Designing a minibinder against a TIGR01244 family phosphatase

The target, a TIGR01244 family phosphatase from Hyphomicrobiales: MDIRQINDEYSVAAQITAEDVKEIKEMGFKSIVCHRPDGEAEGQPEFASVKAEAEKLGLEIRHVPFGAEGVSQDQINAFVDCLDEMPRPMLGYCRSGARSTKIYELTRHIRN

The starting binder, 80 residues long: SRREREREEIYSLLIAYVTFLHRARKRGASEGELDALRAEYRRKLSQFDEERLRQVALELADRQAAGENTDEYREFFMNQ

This is the structural model for those sequences.
């Protein structure tokens, strides 16, 4: 599992599986946000499968999905709610980590 | 390019503007507090060319469904 740290509070990853969640917890992450819509690729783990395992292990998890068409203000607001309400450090994931990086950059001004 | 970096900065500040309004409303801010925040962001953005600000704000509004967020982008320029 390839995790890229952005700062002390936020890291990004490509698609994870339910089996990855134990390692994510052991690394010290307290929450997960998925930015990938279900059904983008054949064999893609469903968000619900990752969510079920995260909850069993005591990690908070939310779904703020957006696709290649770009991110809307409603999706930005939902992600900012995650940043305000969920425990840190946080792991964002999507297909490659790129969407999770982008939405974090778009919200950089709220973190001052 | 410099033009592209300025456009991205404007995008980022306009997104921040609407996002801070969202956070303030969720925390129960008064209309006076929201107006103060609007005034702060008008000041921050006044350093940029007015036509370019309008163009970026309209692009953001056009990318959204009609609603409250769209109104905030459009109204940013209606009272100046």
């Amino acid at each position: 599992m390839d995790i890229r740290q952005i700062n002390d509070e936020y890291s990004v990853a490509a698609q994870i599986t339910a089996e990855d969640v134990k390692e994510i917890k052991e690394m010290g992450f307290k929450s997960i946000v998925c930015h990938r819509p279900d059904g983008e690729a054949e064999g893609q783990p469903e968000f619900a499968s990752v969510k079920a395992e995260a909850e069993k292990l005591g990690l908070e998890i939310r779904h703020v999905p957006f696709g290649a068409e770009g991110v809307s203000q409603d999706q930005i607001n939902a992600f900012v709610d995650c940043l305000d309400e969920m425990p840190r450090p946080m792991l964002g994931y999507c297909r490659s980590g790129a969407r999770s990086t982008k939405i974090y950059e778009l919200t950089r001004h709220i973190r001052n | 390019s410099r033009r592209e970096r300025e456009r991205e900065e404007i995008y980022s500040l306009l997104i921040a503007y609407v996002t801070f309004l969202h956070r303030a409303r969720k925390r129960g801010a008064s209309e006076g507090e929201l107006d103060a925040l609007r005034a702060e962001y008008r000041r921050k953005l006044s350093q940029f060319d007015e036509e370019r600000l309008r163009q970026v704000a309209l692009e953001l509004a056009d990318r959204q469904a009609a609603g409250e967020n769209t109104d905030e982008y459009r109204e940013f320029f209606m009272n100046q």

The site centres on the target helix running through Q73, D74, I76, N77 and V80 to an acidic patch of D81, D84 and E85, beside a loop bearing R108, H109 and I110. The binder's first helix spans both, while its Q64, N69 and Y73 gather around target Q73. Every complex here is a model, and every outcome is a prediction rather than a measurement. Each step alters the parent sequence, meaning the best design so far.

1. Computationally, the binder carrying K26M, R27G and Y73P binds far less favorably than the starting sequence. No reliable complex emerges. The substitutions remove K26's salt bridges to target D81 and E85 and Y73's hydrogen bond to target Q73, and glycine and proline may also destabilize their helices.

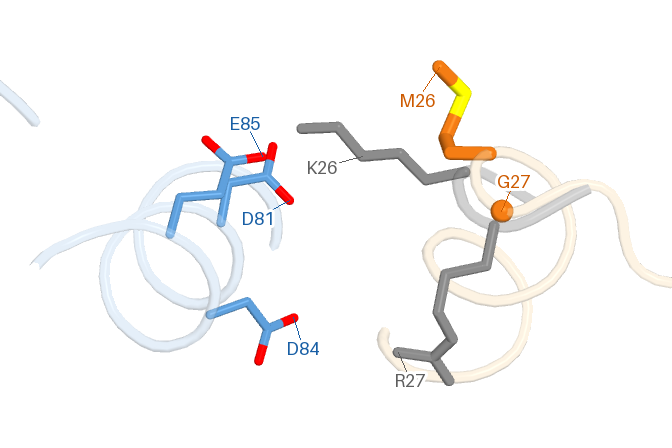
K26M and R27G are overlaid on the parent's pose near target D81, D84 and E85, with old side chains gray, new ones orange and target residues blue. The close-ups each come from a single predicted structure, whose polar contacts are dashed; the text goes by what most predictions agree on, which may be fewer bonds.

2. For H22Y with Q64N, predicted affinity improves on the parent sequence. In the first helix, tyrosine keeps histidine's contact with target N77 and hydrogen bond to D81, and also rests against D81. The shorter N64 in the third helix leaves target S72 but still bonds to the Q73 backbone. Either substitution could be responsible, and both are carried forward.

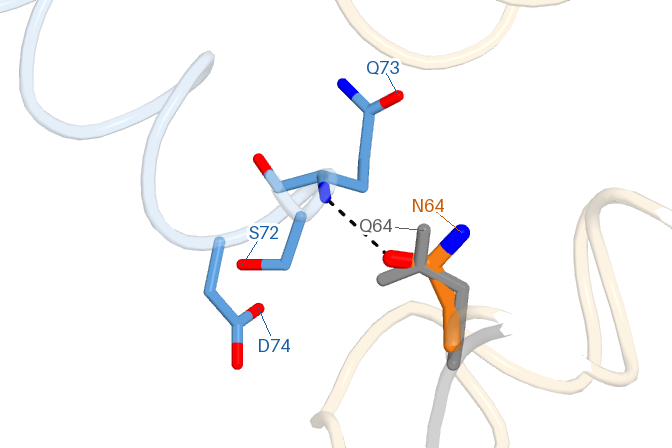
Q64N is shown beside target S72, Q73 and D74.

3. Following T19V, Y22R and N69A, modelled binding is greatly reduced. The hydrogen bonds these positions made to target Q73, D81 and D74, respectively, all disappear. The binder sits differently, with its V19 against target Q73, I76 and N77.

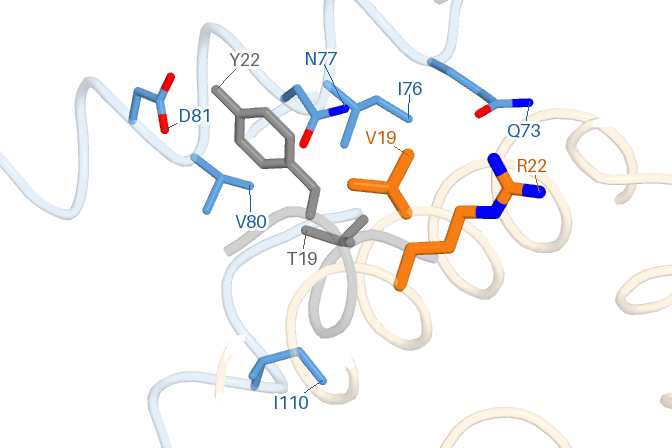
T19V and Y22R appear with target Q73, I76, N77, V80, D81 and I110.

4. The R27Y, G67F variant gives a predicted loss relative to the parent sequence. Arginine's salt bridge to target D84 becomes a tyrosine hydrogen bond, and F67 only grazes target Q73. Binder N69 loses its hold on target Q73 and D74, perhaps because replacing a flexible glycine disturbs its loop.

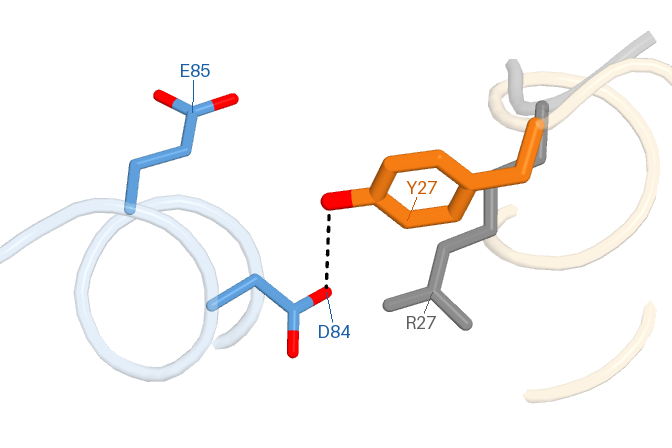
R27Y is shown beside target D84 and E85.

5. The binder carrying K26Q and N64Q is computed to bind far more weakly than its parent. Q64 adds a hydrogen bond to the backbone of target V71, but the neutral Q26 gives up the salt bridges to target D81 and E85, and binder Y22 also leaves D81. Losing the acidic patch is the likely cost.

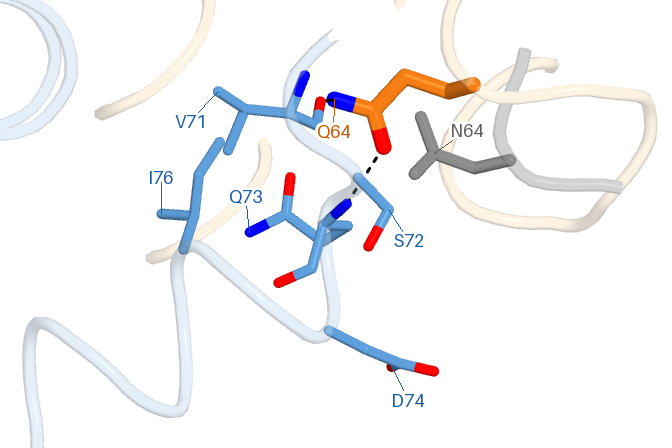
N64Q appears with target V71, S72, Q73, D74 and I76.

6. With F20Y and Y22H, predicted affinity declines. Y20 trades packing against target H109 for a hydrogen bond to its backbone, and binder S12 loses its own bond to H109. H22 still bonds to target D81 but no longer lies against it, consistent with the larger ring being useful at 22.

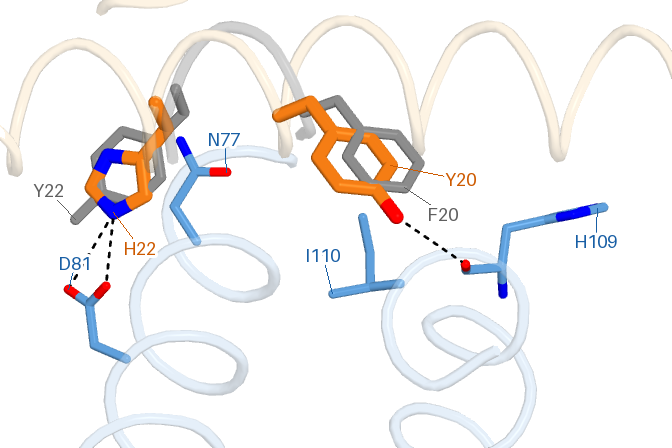
Y22H and F20Y are shown with target N77, D81, H109 and I110.

7. After K26N and N64T, expected binding falls sharply, and the binder cannot be placed with confidence. Asparagine lacks the charge that paired lysine with target D81 and E85, while threonine may be too short to reach the backbone of target Q73.

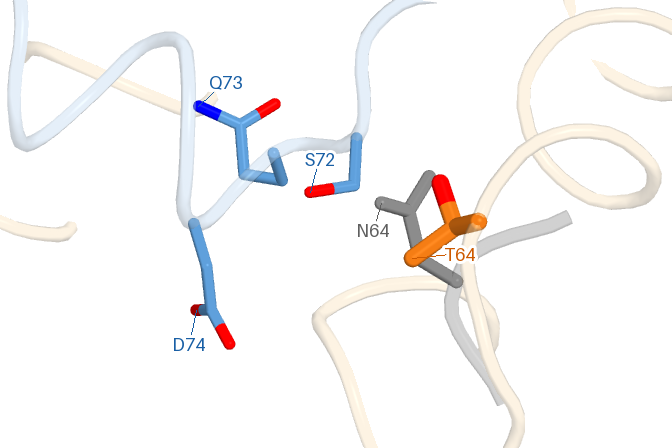
N64T is shown near target S72, Q73 and D74.

8. For the K26A, N69K variant, the result is a large loss in predicted binding. Alanine cannot form K26's salt bridges, and the loop loses the asparagine that bonded to target D74. The modelled complex is too uncertain to show what K69 does instead.

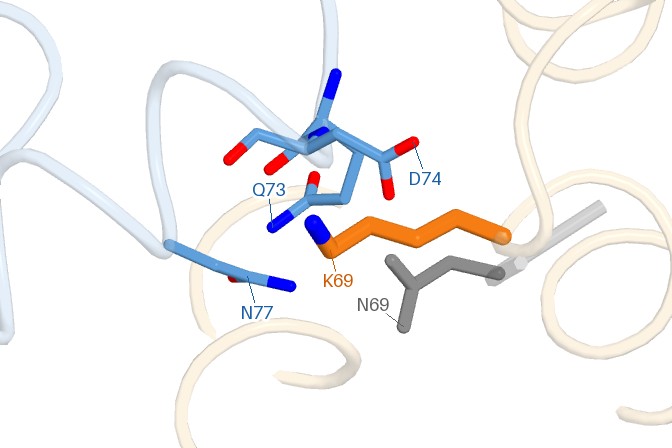
N69K is overlaid on the parent's pose near target Q73, D74 and N77.

9. Computationally, the binder with N64Q and Y73L compares unfavorably with the parent sequence. Both original side chains hydrogen-bond to target Q73. Now Q64 merely leans on it, and L73, in the fourth helix, makes no lasting contact. This suggests that Q73 is best served by polar partners at these positions.

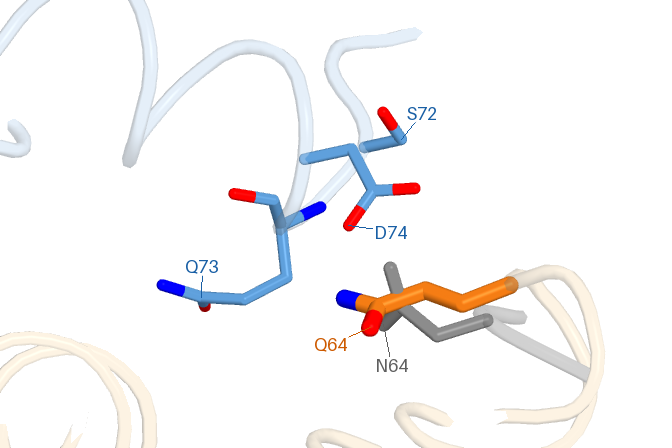
N64Q appears beside target S72, Q73 and D74.

10. With Y22R and K26V, predicted affinity declines steeply, and no dependable binding arrangement is found. Both side chains that held target D81 are replaced. An arginine one helical turn away apparently cannot make up for the lost tyrosine and lysine.

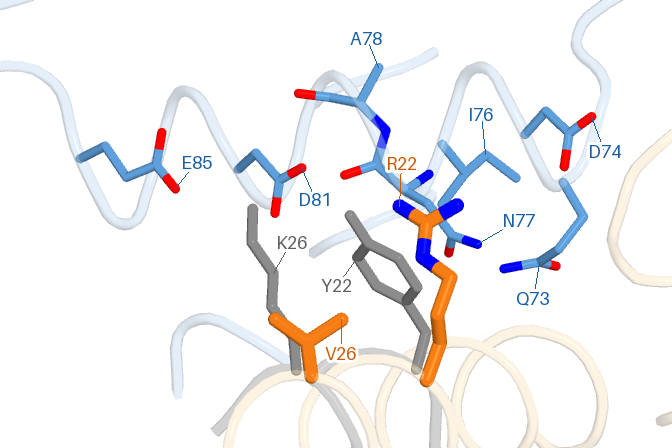
Y22R and K26V are overlaid on the parent's pose along the target helix bearing N77, D81 and E85.

11. Following I15T and Y22T, modelled binding is much reduced. T22 loses tyrosine's contacts with target N77 and D81, while T15 touches target S72 and Q73 as well as I76. The binder shifts, and its S12 and A16 disengage from the target loop, so the damage extends beyond the substituted positions.

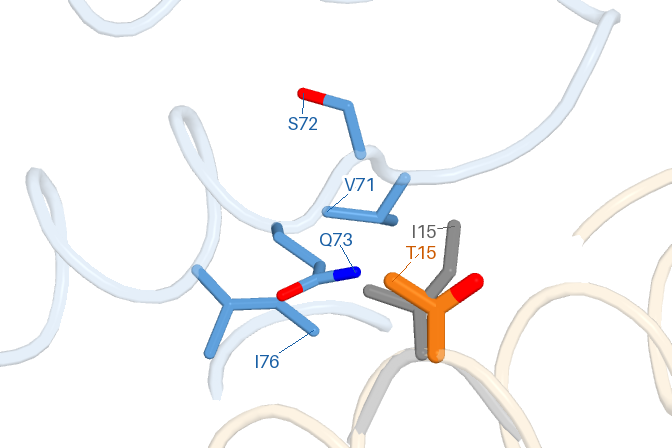
I15T appears with target V71, S72, Q73 and I76, with the parent overlaid on the new pose.

12. The F20D, R23A variant shows a loss in computed binding. D20 scarcely reaches target H109 and I110, where phenylalanine packed. A23 gives up arginine's salt bridge to target D84 and hydrogen bond to the I110 backbone. Binder K26 picks up D84, apparently without compensating.

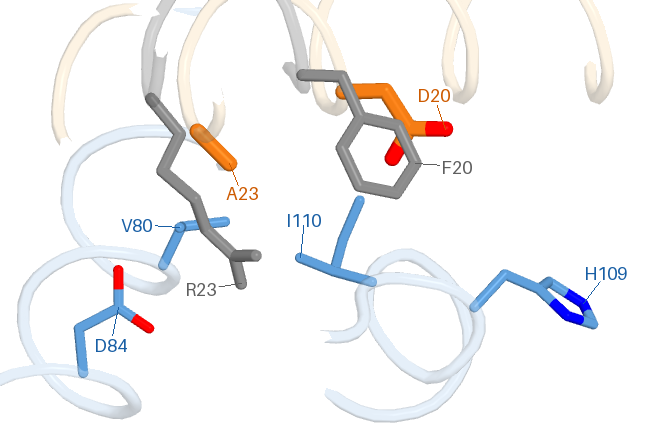
R23A and F20D are shown with target V80, D84, H109 and I110.

13. The binder carrying Y11L and N69Y is predicted to bind less well than its parent. Position 11 only brushes target L106 either way. Y69 bonds to target N77 instead of D74, and binder Y73 stops packing against target Q73, so the bulkier loop residue may be disturbing this cluster.

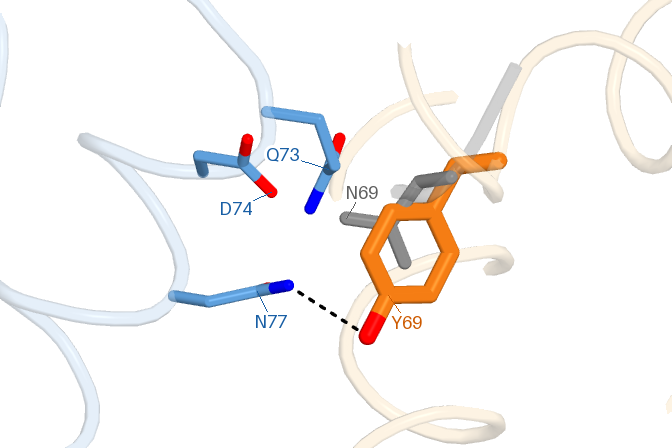
N69Y appears beside target Q73, D74 and N77.

14. For Y22D with N64T, expected affinity drops far below the parent's. Position 22 lets go of target N77 and D81, position 64 lets go of target Q73, and the binder shifts. Aspartate is plausibly repelled by the acidic patch, although its effect is not isolated.

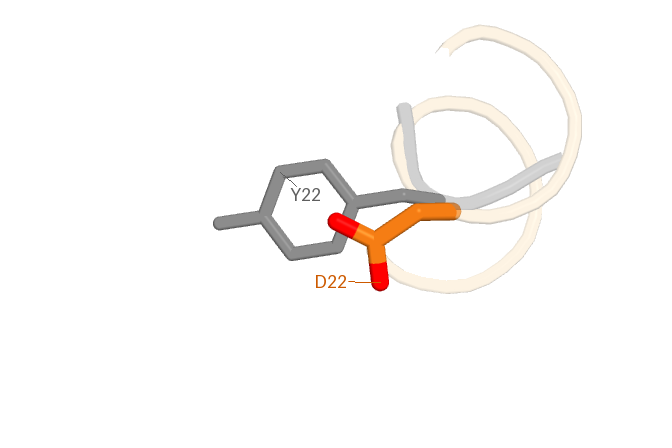
Y22D is shown with the parent overlaid on the new pose.

15. After S12G and I15W, predicted binding is greatly reduced. Tryptophan reaches beyond target I76 to V71 and L106, but glycine loses serine's hydrogen bonds to target R108 and H109 and may loosen the helix. Broader hydrophobic contact need not mean a better design.

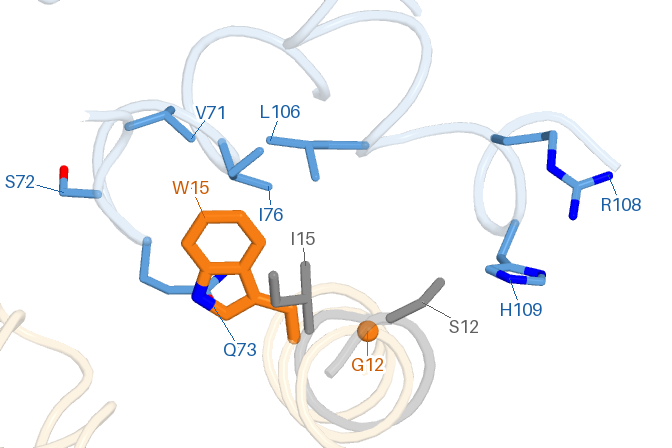
I15W and S12G appear with target V71, I76, L106, R108 and H109.

16. For the T19I, F20W variant, the computed result is approximate parity with the parent sequence, which is retained. I19 exchanges a hydrogen bond to target Q73 for packing against I76, and W20 keeps target I110 but loses H109. Gains and losses may roughly cancel.

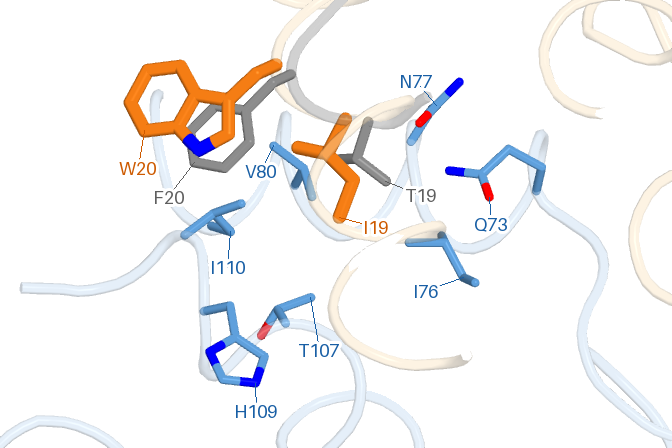
T19I and F20W are shown with target Q73, I76, V80, H109 and I110.

17. Computationally, the binder carrying T19A and R63F binds more favorably than its parent. Where arginine had no stable contact, F63 lies against target E69, G70, V71 and S72, a loop whose small central residues may suit a flat ring. A19 loses threonine's hydrogen bond to target Q73, but the backbone of binder I15 supplies one. The new packing is a plausible but unproven cause, and both substitutions are kept.

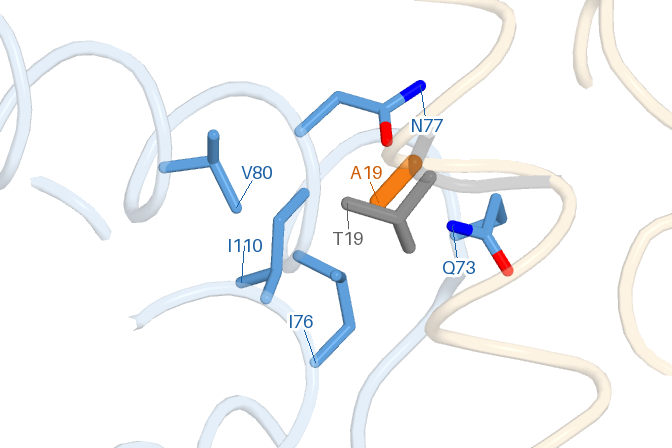
T19A appears with target Q73, I76, N77, V80 and I110.

18. With F20S, Q55E and A66S, predicted affinity improves, and all three are kept. S20 gives up the ring's packing against target H109 and I110, while binder A16 regains contact with H109. Positions 55 and 66 have no consistent target contact before or after. The contacts do not clearly explain this gain.

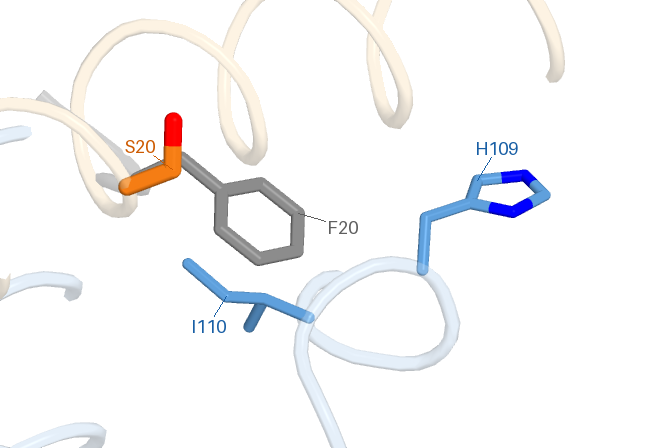
F20S is shown beside target H109 and I110.

The best design carries T19A, F20S, H22Y, Q55E, R63F, Q64N and A66S, and is predicted to bind far better than the start, through a confidently modelled interface: SRREREREEIYSLLIAYVASLYRARKRGASEGELDALRAEYRRKLSQFDEERLREVALELADFNASGENTDEYREFFMNQ

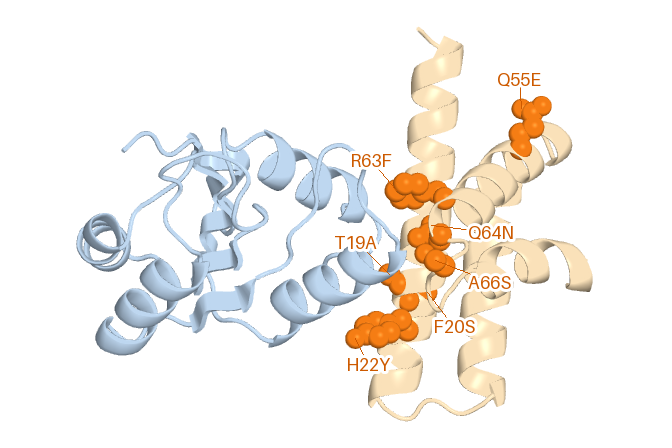
The final complex is shown with the target pale blue, the binder pale orange and side chains that differ from the start as orange spheres.

The predictions favor a binder that meets the target's acidic patch with long, positively charged side chains: K26 for target D81 and E85, and R23 and R27 for target D84. Beside them, tyrosine at binder position 22 offers both a ring and a hydroxyl. Every variant replacing K26 fares far worse, as does every one with arginine, threonine or aspartate at 22, although always alongside other substitutions.

Around target Q73 and D74, the models favor the hydrogen-bonding side chains of binder N64, N69 and Y73, flanked by hydrophobic I15 and V18 and an aromatic F63 on the adjacent target loop. At target R108 and H109, they favor the binder's acidic E9 and small, polar S12. Binder positions 19 and 20 can be large or small, depending on the accompanying substitutions. The changes to avoid, on these predictions, are removing positive charge opposite the acidic patch and giving up the hydrogen bonds at binder positions 12, 22, 64, 69 and 73, even in exchange for more packing.